A protein surface that mixes exposed aromatic rings with charged side chains poses a double problem: a binder must cover the nonpolar groups without stripping water from charges it cannot pair. The site studied here, on a DUF3616 domain-containing protein from Lyngbya aestuarii, was such a surface, and the binder was a nanobody. All structures and binding outcomes were computed, not measured at the bench.

The target sequence was: MRGFAIILEIEVEETKPGVLALKPIEKDGQLYRKHFIELDGLGIRELFLHDGDLIILGGPTMDLNGAMRVFRLKNIEKRTEEMIYWQESKHLEVMFDLPIKVGTDKAEGIAHFPCLGQSDSVLIVYDSPAPERRPNGNELLADVFRLKSES

The starting nanobody, which served as the first lead, was: QVKLEESGGGLVQAGGSLRLSCAASERPDSIGFVAWFRQAPGAEREFVAVISWSGGNTYYADSVKGRFTISRDNAKVTVYLQMNNLKREDTAVYFCAVLGRDSEHASLNEFDYWGQGTQVTVSS

Predicted starting complex, target first:
Amino acid sequence: MRGFAIILEIEVEETKPGVLALKPIEKDGQLYRKHFIELDGLGIRELFLHDGDLIILGGPTMDLNGAMRVFRLKNIEKRTEEMIYWQESKHLEVMFDLPIKVGTDKAEGIAHFPCLGQSDSVLIVYDSPAPERRPNGNELLADVFRLKSES
Amino acid sequence: QVKLEESGGGLVQAGGSLRLSCAASERPDSIGFVAWFRQAPGAEREFVAVISWSGGNTYYADSVKGRFTISRDNAKVTVYLQMNNLKREDTAVYFCAVLGRDSEHASLNEFDYWGQGTQVTVSS
């Protein structure tokens, strides 16, 4: 059964050097905010914050094979209440699909990778890579994608 | 403008079942999400369940997960809440609410359209 993807937002405070505690962030002293994200049935595989936006690697939930896709959730740092996000809204953008082989190329990592010129880019690494990504026994090809900022 | 009408509330024994319906009196141009909320006497309104209209994705509050099921009938523009194994704590006025796909509101507390509510009372 498909569900929403969920992000828990928390705030922390340092109660003494090196010790963190959660702060109340919502009504009734709740220590988190839940944000509901419609990723067309995909789950969150990995995420990172970039310029106030949340970059999300979406992929099949559980043991299913299927599409893997990168999303941008805009302006996540400016929210003050629990939210619901969907693709047709101004808040959630589909960036691109990953060029994967069915049954292989399980994307397991995404990170900001700005070292190819000045453009914003991300690095994708794969678990169980397709044969084309292993040109030699000791090498593994990864992908770098530009984050299109046309909006 | 969309008007929502809840029905199916009533008195039921603990452990029993009840099915709520939420019907639109007019078809909205685009339905994004339909949710159920409830408000017990003296309490704040709380989220119960949500369904996305086009994809059928669902989410449930922890207090009702496994006991309640939200579903939809596209042809009738109707959303249902099947409530099983009801407890006294489920006693509340239940509201359905709609969030349009083009809505400027994206907050769980700021749905575009709200029904008038239907009373559910669970007796011991």

Residues were numbered sequentially along each chain, rather than by an antibody convention.

The first candidate carried Leu99Lys and Gly100Arg in CDR3, where Leu99 rested against target Trp86 and Gly100 only grazed it. Relative to the starting design, predicted binding improved, and both changes were kept. Lys99 reached target Ile84 as well as Trp86, Arg100 stayed peripheral, and binder Ser103 settled against the same tryptophan. Added positive charge may have suited this acidic region, although the two changes could not be separated.

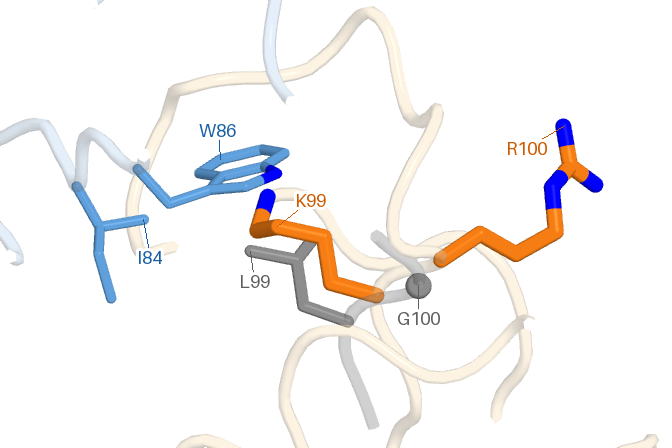
Leu99Lys and Gly100Arg are shown beside target Ile84 and Trp86, with old side chains in gray, new ones in orange and target residues in blue. These views use one predicted model apiece and draw its polar contacts as dashes; the discussion ignores those that don't recur across predictions.

The next candidate combined Gly56Asn in CDR2 with Ala106Val in CDR3. Gly56 skimmed target Met1 and Arg2, while Ala106 touched target Tyr85 and formed a backbone hydrogen bond with Ile84. The pair left the modelled interaction essentially alone and was not kept. Val106 additionally reached target Trp86 and His91, and Asn56 remained marginal; the contacts did not explain why the extra packing brought no gain.

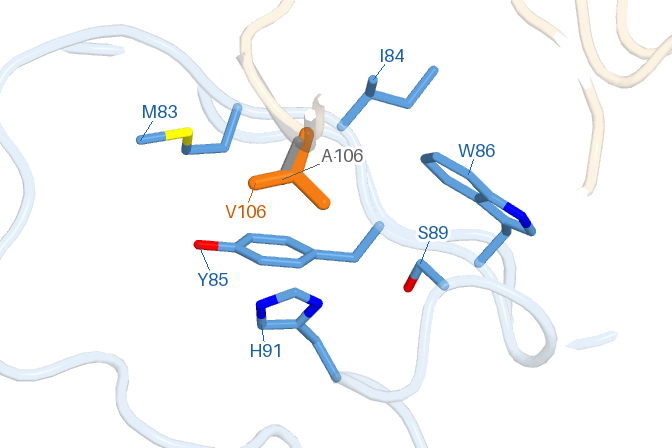
Ala106Val is shown with target Ile84, Tyr85, Trp86 and His91.

Phe33Leu and Ala106Leu altered the same alanine together with a CDR1 ring that lay against target Phe4, Glu38, Ile84 and Trp86. Under these changes the interface was predicted to become stronger, and the candidate became the current lead. Leu33 retained only target Ile84 and Trp86, whereas Leu106 covered target Tyr85, Trp86 and His91. New hydrogen bonds joined binder Ser54 to target Glu88, and the backbone of binder Thr58 to that of target Arg2. Since valine at 106 had reached the same residues without benefit, the smaller residue at 33 may have contributed by letting CDR2 settle.

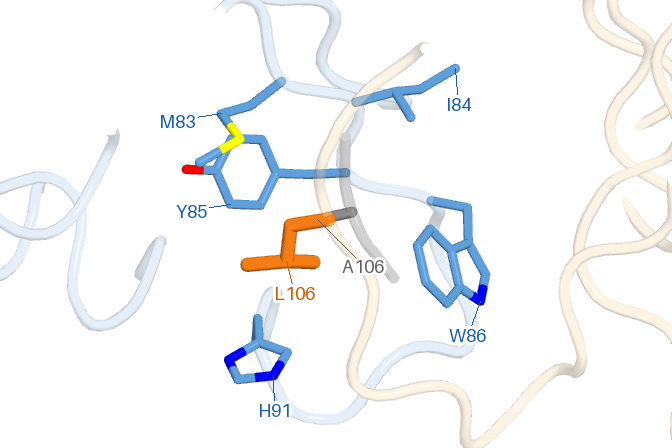
Ala106Leu is shown with target Ile84, Tyr85, Trp86 and His91.

Asn57Asp and Leu106Phe replaced the new CDR3 leucine and a CDR2 asparagine that lay along target Arg2, Gly3 and Phe4 and hydrogen-bonded to Glu38. Against the current lead, the candidate was computed to be roughly equivalent, and it was set aside. Asp57 formed a salt bridge with target Arg2 but sat near the like charge of Glu38, so attraction and repulsion may have cancelled. Phe106 extended to target Ser89.

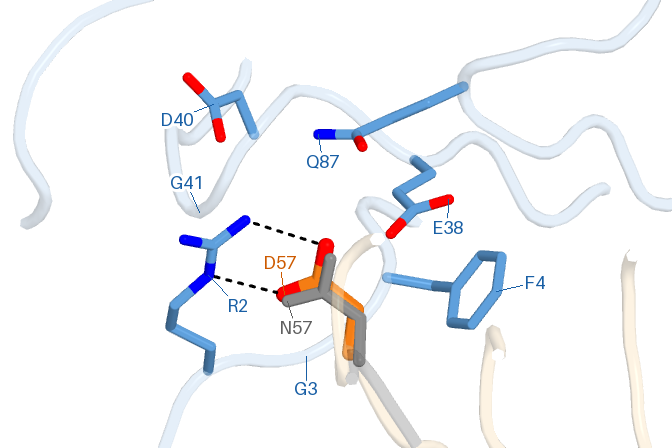
Asn57Asp is shown with target Arg2, Gly3, Phe4 and Glu38.

Gly55Asn, Asn57Ser and Arg101His followed. Gly55 lightly touched target Glu38, the partner of binder Asn57, while Arg101 met target Glu88 and made a backbone hydrogen bond with Trp86. So modified, the nanobody was expected to bind much as before, and the lead stood. Asn55 hydrogen-bonded to target Glu38 and Gln87, Ser57 preserved the bond to that glutamate, and His101 lost contact with target Glu88. Gains and losses possibly balanced.

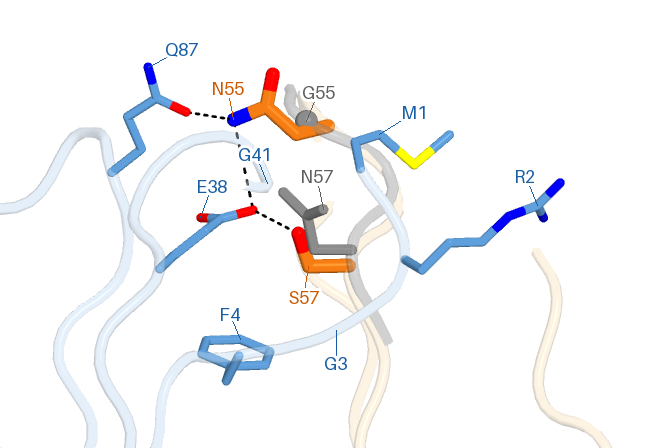
Asn57Ser and Gly55Asn are shown with target Phe4, Glu38 and Gln87.

Arg101Ile, Glu104Leu and Leu106Trp all fell in CDR3. Arg101 and Leu106 both engaged target Trp86, and Glu104 held a salt bridge to target Lys90 and a hydrogen bond to His91. When binding was modelled, the result was a large loss, and the candidate was discarded. Ile101 lacked the backbone bond to target Trp86 and Leu104 kept neither polar link, although Trp106 reached target Met83. Nonpolar bulk apparently could not replace the polar pairings.

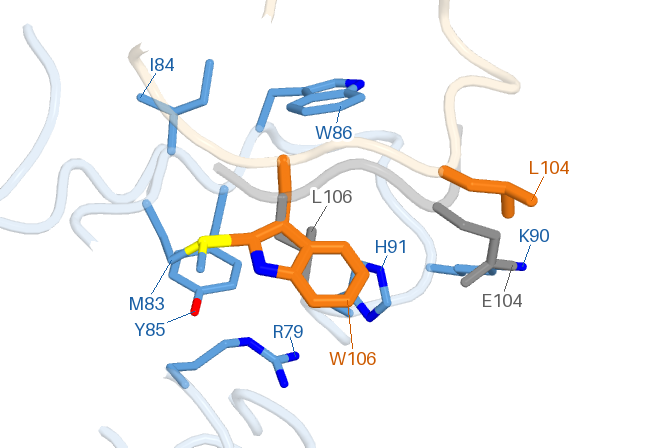
Leu106Trp and Glu104Leu are shown with target Met83, Tyr85, Trp86, Lys90 and His91.

Leu33Gln and Leu108Val replaced two leucines that contacted target Ile84; the second also lay against target Phe36 and paired with the backbone of Glu82. Relative to the current lead, predicted binding deteriorated sharply, and neither change was kept. Gln33 retained its neighbours and Val108 even added packing against target Glu82 and Met83, but binder Val50 lost target Ile84. The contacts explained little, though placing an amide against nonpolar side chains may have been costly.

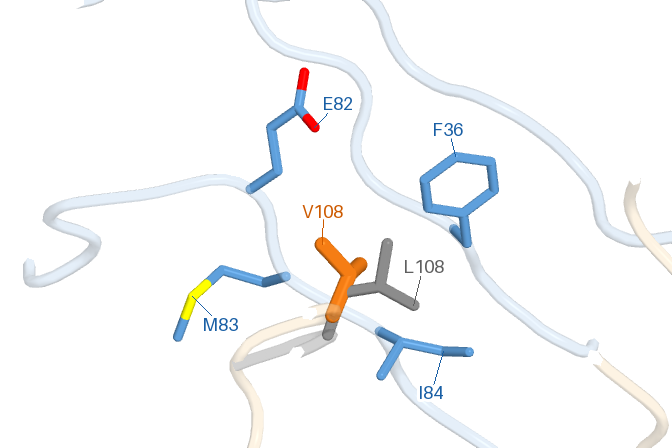
Leu108Val is shown with target Phe36, Glu82, Met83 and Ile84.

Leu33Phe, Asn57Ser and Leu106Ala restored two starting residues in place of leucines touching target Trp86, and shortened a hydrogen-bond partner of target Glu38. The combination greatly weakened the modelled interaction and was rejected. Phe33 regained target Phe4, but Ala106 kept only its backbone bond, and Ser57 no longer bonded to the glutamate. Because serine had been tolerated earlier, the reversions were the likelier cause.

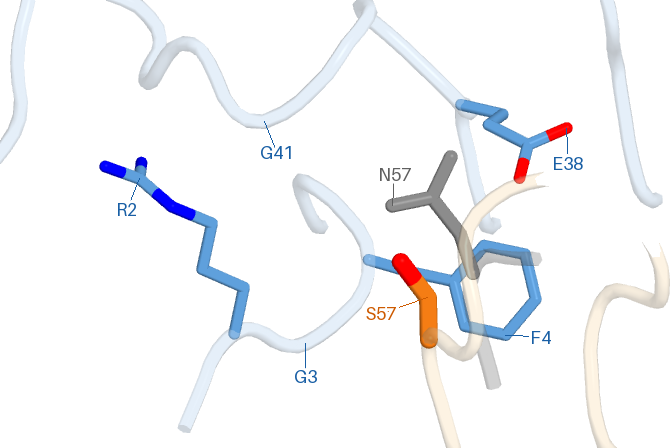
Asn57Ser is shown with target Gly3, Phe4 and Glu38.

Asn57Asp, Glu104Phe and Leu108Ile altered residues that engaged target Glu38, Lys90 and Phe36, respectively. Under these changes the interface was predicted to become far weaker, and the lead was retained. The complex could not be modelled with confidence, so neither new contacts nor a structural cause could be assigned.

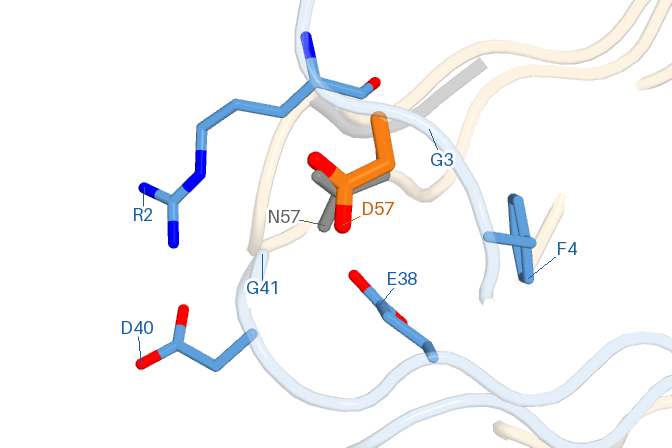
Asn57Asp is shown laid onto the earlier design's pose, near target Arg2, Phe4 and Glu38.

Lys99Phe, Arg101His and Glu104Arg changed two neighbours of target Trp86 and the partner of target Lys90. Against the current lead, the candidate was computed to be much weaker, and it was dropped. Phe99 contacted target Ile84 and Trp86, and His101 hydrogen-bonded to target Glu88 but lost the backbone bond to Trp86. Arg104 merely brushed target His91. Reversing a charge beside a lysine plausibly contributed, as every candidate that replaced Glu104 had fared badly.

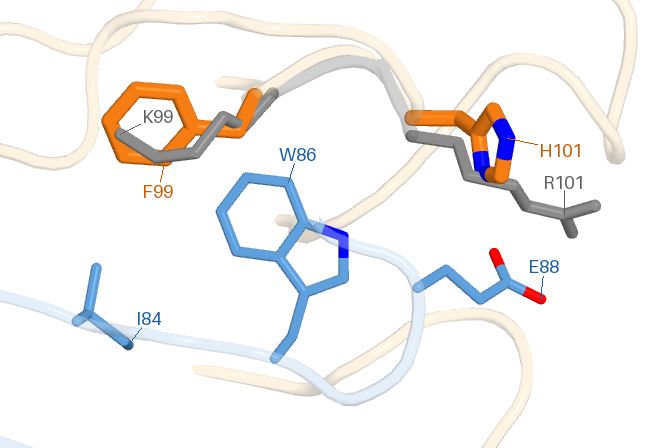
Arg101His and Lys99Phe are shown with target Ile84, Trp86 and Glu88.

Val50Ile and Leu106Ile exchanged aliphatic residues that lay against target Ile84 and the target's Tyr85, Trp86 and His91 cluster, respectively. With both in place, the nanobody was expected to bind about as before, and the lead was unchanged. Ile50 made only glancing contact, while Ile106 kept the cluster and added target Met83. Position 106 thus seemed to accept several nonpolar shapes.

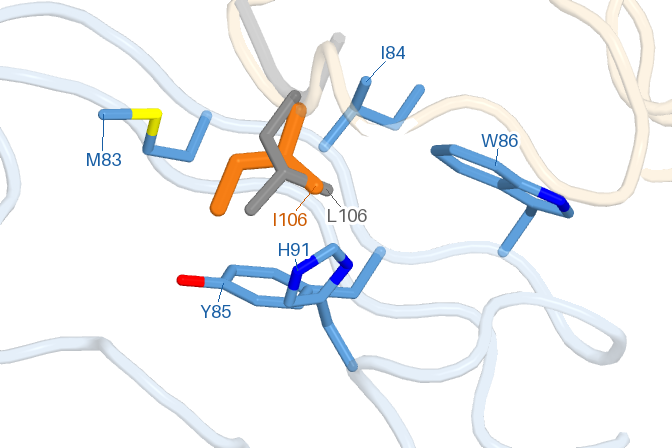
Leu106Ile is shown with target Met83, Tyr85, Trp86 and His91.

Asn57Ser was then paired with His105Asn. Asn57 was hydrogen-bonded to target Glu38, whereas His105 scarcely reached target Trp86. Modelling of binding showed a gain over the current lead, and both changes were carried forward. Ser57 kept the hydrogen bond and Asn105 stayed at the margin, so the contacts offered no clear explanation.

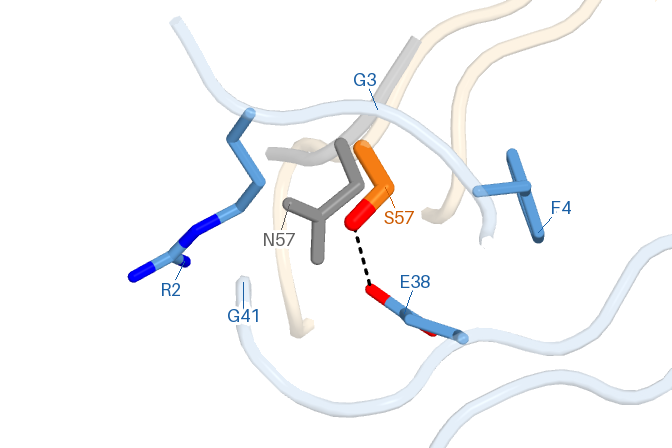
Asn57Ser is shown with target Arg2, Phe4 and Glu38.

Leu33Ile, Tyr59Gln and Glu110Asn spanned all three CDRs. Leu33 touched target Ile84 and Trp86, Tyr59 lay on target Ile6 and Phe36 while bonding to Lys34, and Glu110 sat near target Glu81. Relative to the current lead, predicted binding improved, and this candidate replaced it. Ile33 kept the same partners. Gln59 retained the tyrosine's packing, gave up the lysine, and engaged target Phe4 through both packing and a hydrogen bond to its backbone. Asn110 made no stable contact, while binder Phe47 and Val50 closed on target Phe36. Relief of repulsion and a closer fit may both have helped.

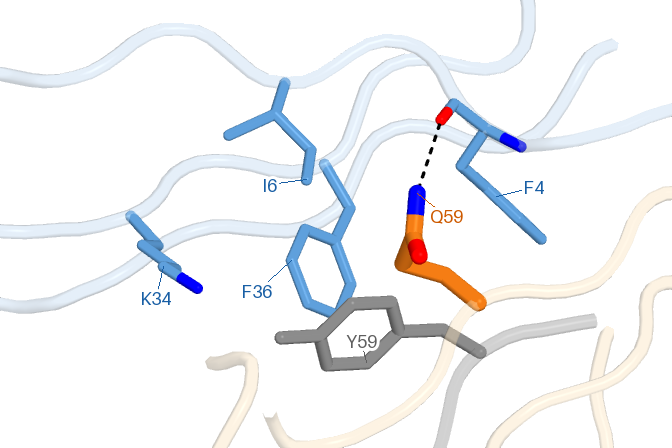
Tyr59Gln is shown with target Phe4, Ile6, Lys34 and Phe36.

Ser103Tyr and Leu108Phe introduced rings where serine touched target Trp86 and leucine lay among target Phe36, Glu82, Met83 and Ile84. The pair weakened the modelled interaction and was not kept. Phe108 had the same neighbours as leucine, Tyr103 hardly met the tryptophan, and binder Arg101 lost its backbone bond to it. The added bulk may have displaced CDR3.

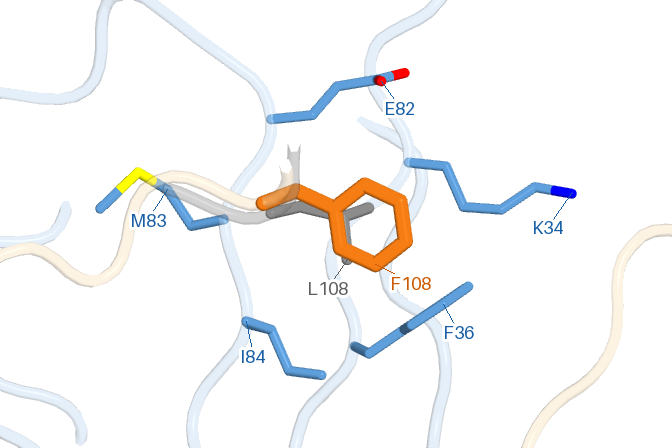
Leu108Phe is shown with target Phe36, Glu82, Met83 and Ile84.

Ser52Gly, Gln59Arg and Leu106Met were tested together. Ser52 hydrogen-bonded to target Glu38 and, like Gln59, touched target Phe4, while Leu106 covered the cluster around target Tyr85. The computed result was a loss of binding relative to the current lead, which was retained. Arg59 and Met106 reproduced their predecessors' contacts, but Gly52 lost the hydrogen bond and most of its packing, and binder Glu44 lost a salt bridge to target Lys27. Removal of the serine hydroxyl was a plausible cause, though it was not isolated.

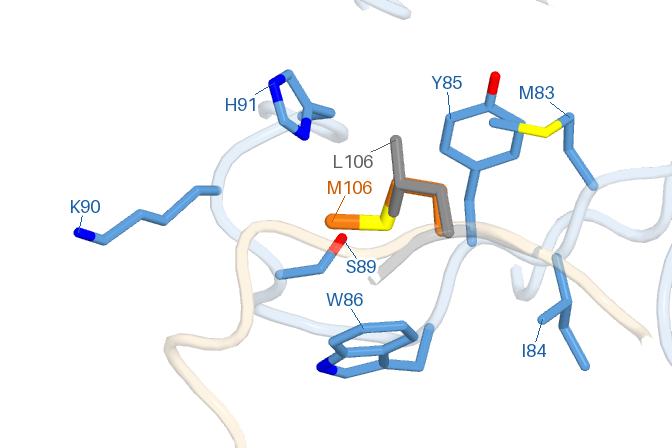
Leu106Met is shown with target Met83, Tyr85, Trp86 and His91.

The best design overall therefore carried Phe33Ile, Asn57Ser, Tyr59Gln, Leu99Lys, Gly100Arg, His105Asn, Ala106Leu and Glu110Asn. It was predicted to bind far better than the starting nanobody, through a confidently modelled interface.

Its sequence was: QVKLEESGGGLVQAGGSLRLSCAASERPDSIGIVAWFRQAPGAEREFVAVISWSGGSTQYADSVKGRFTISRDNAKVTVYLQMNNLKREDTAVYFCAVKRRDSENLSLNNFDYWGQGTQVTVSS

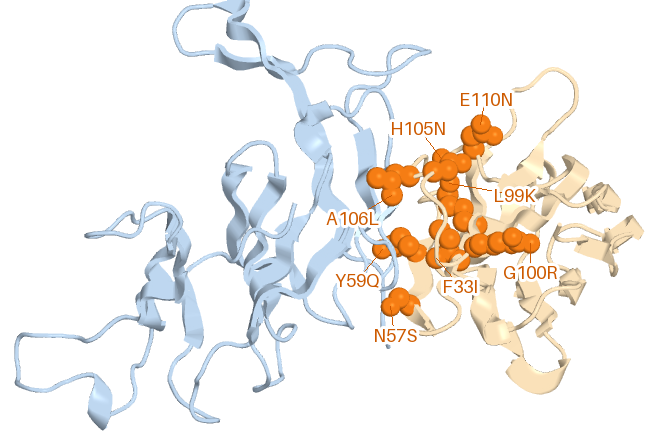
The whole final complex is shown with the target in pale blue, the binder in pale orange and side chains that differ from the start as orange spheres.

Because changes always came in groups, the preferences of single positions remained inferences. The predictions favored aliphatic side chains on the target's nonpolar patches: isoleucine or leucine at binder position 33 against target Ile84 and Trp86, leucine or a comparable residue at 106 over target Tyr85, Trp86 and His91, and leucine at 108 beside target Phe36. Backbone hydrogen bonds from binder positions 58, 106 and 108 framed this packing.

Around that core, the predictions favored matched polar groups: binder Ser52 and Ser57 facing target Glu38, Gln59 reaching the backbone of target Phe4, basic residues at 99 to 101, and a neutral residue at 110 in place of an acid near target Glu81. They also favored keeping binder Glu104, which in the best design bonded to target His91. They disfavored combinations that put a nonpolar or basic residue at 104, placed glutamine at 33 with valine at 108, restored phenylalanine at 33 with alanine at 106, removed the side chain at 52, or introduced rings at both 103 and 108.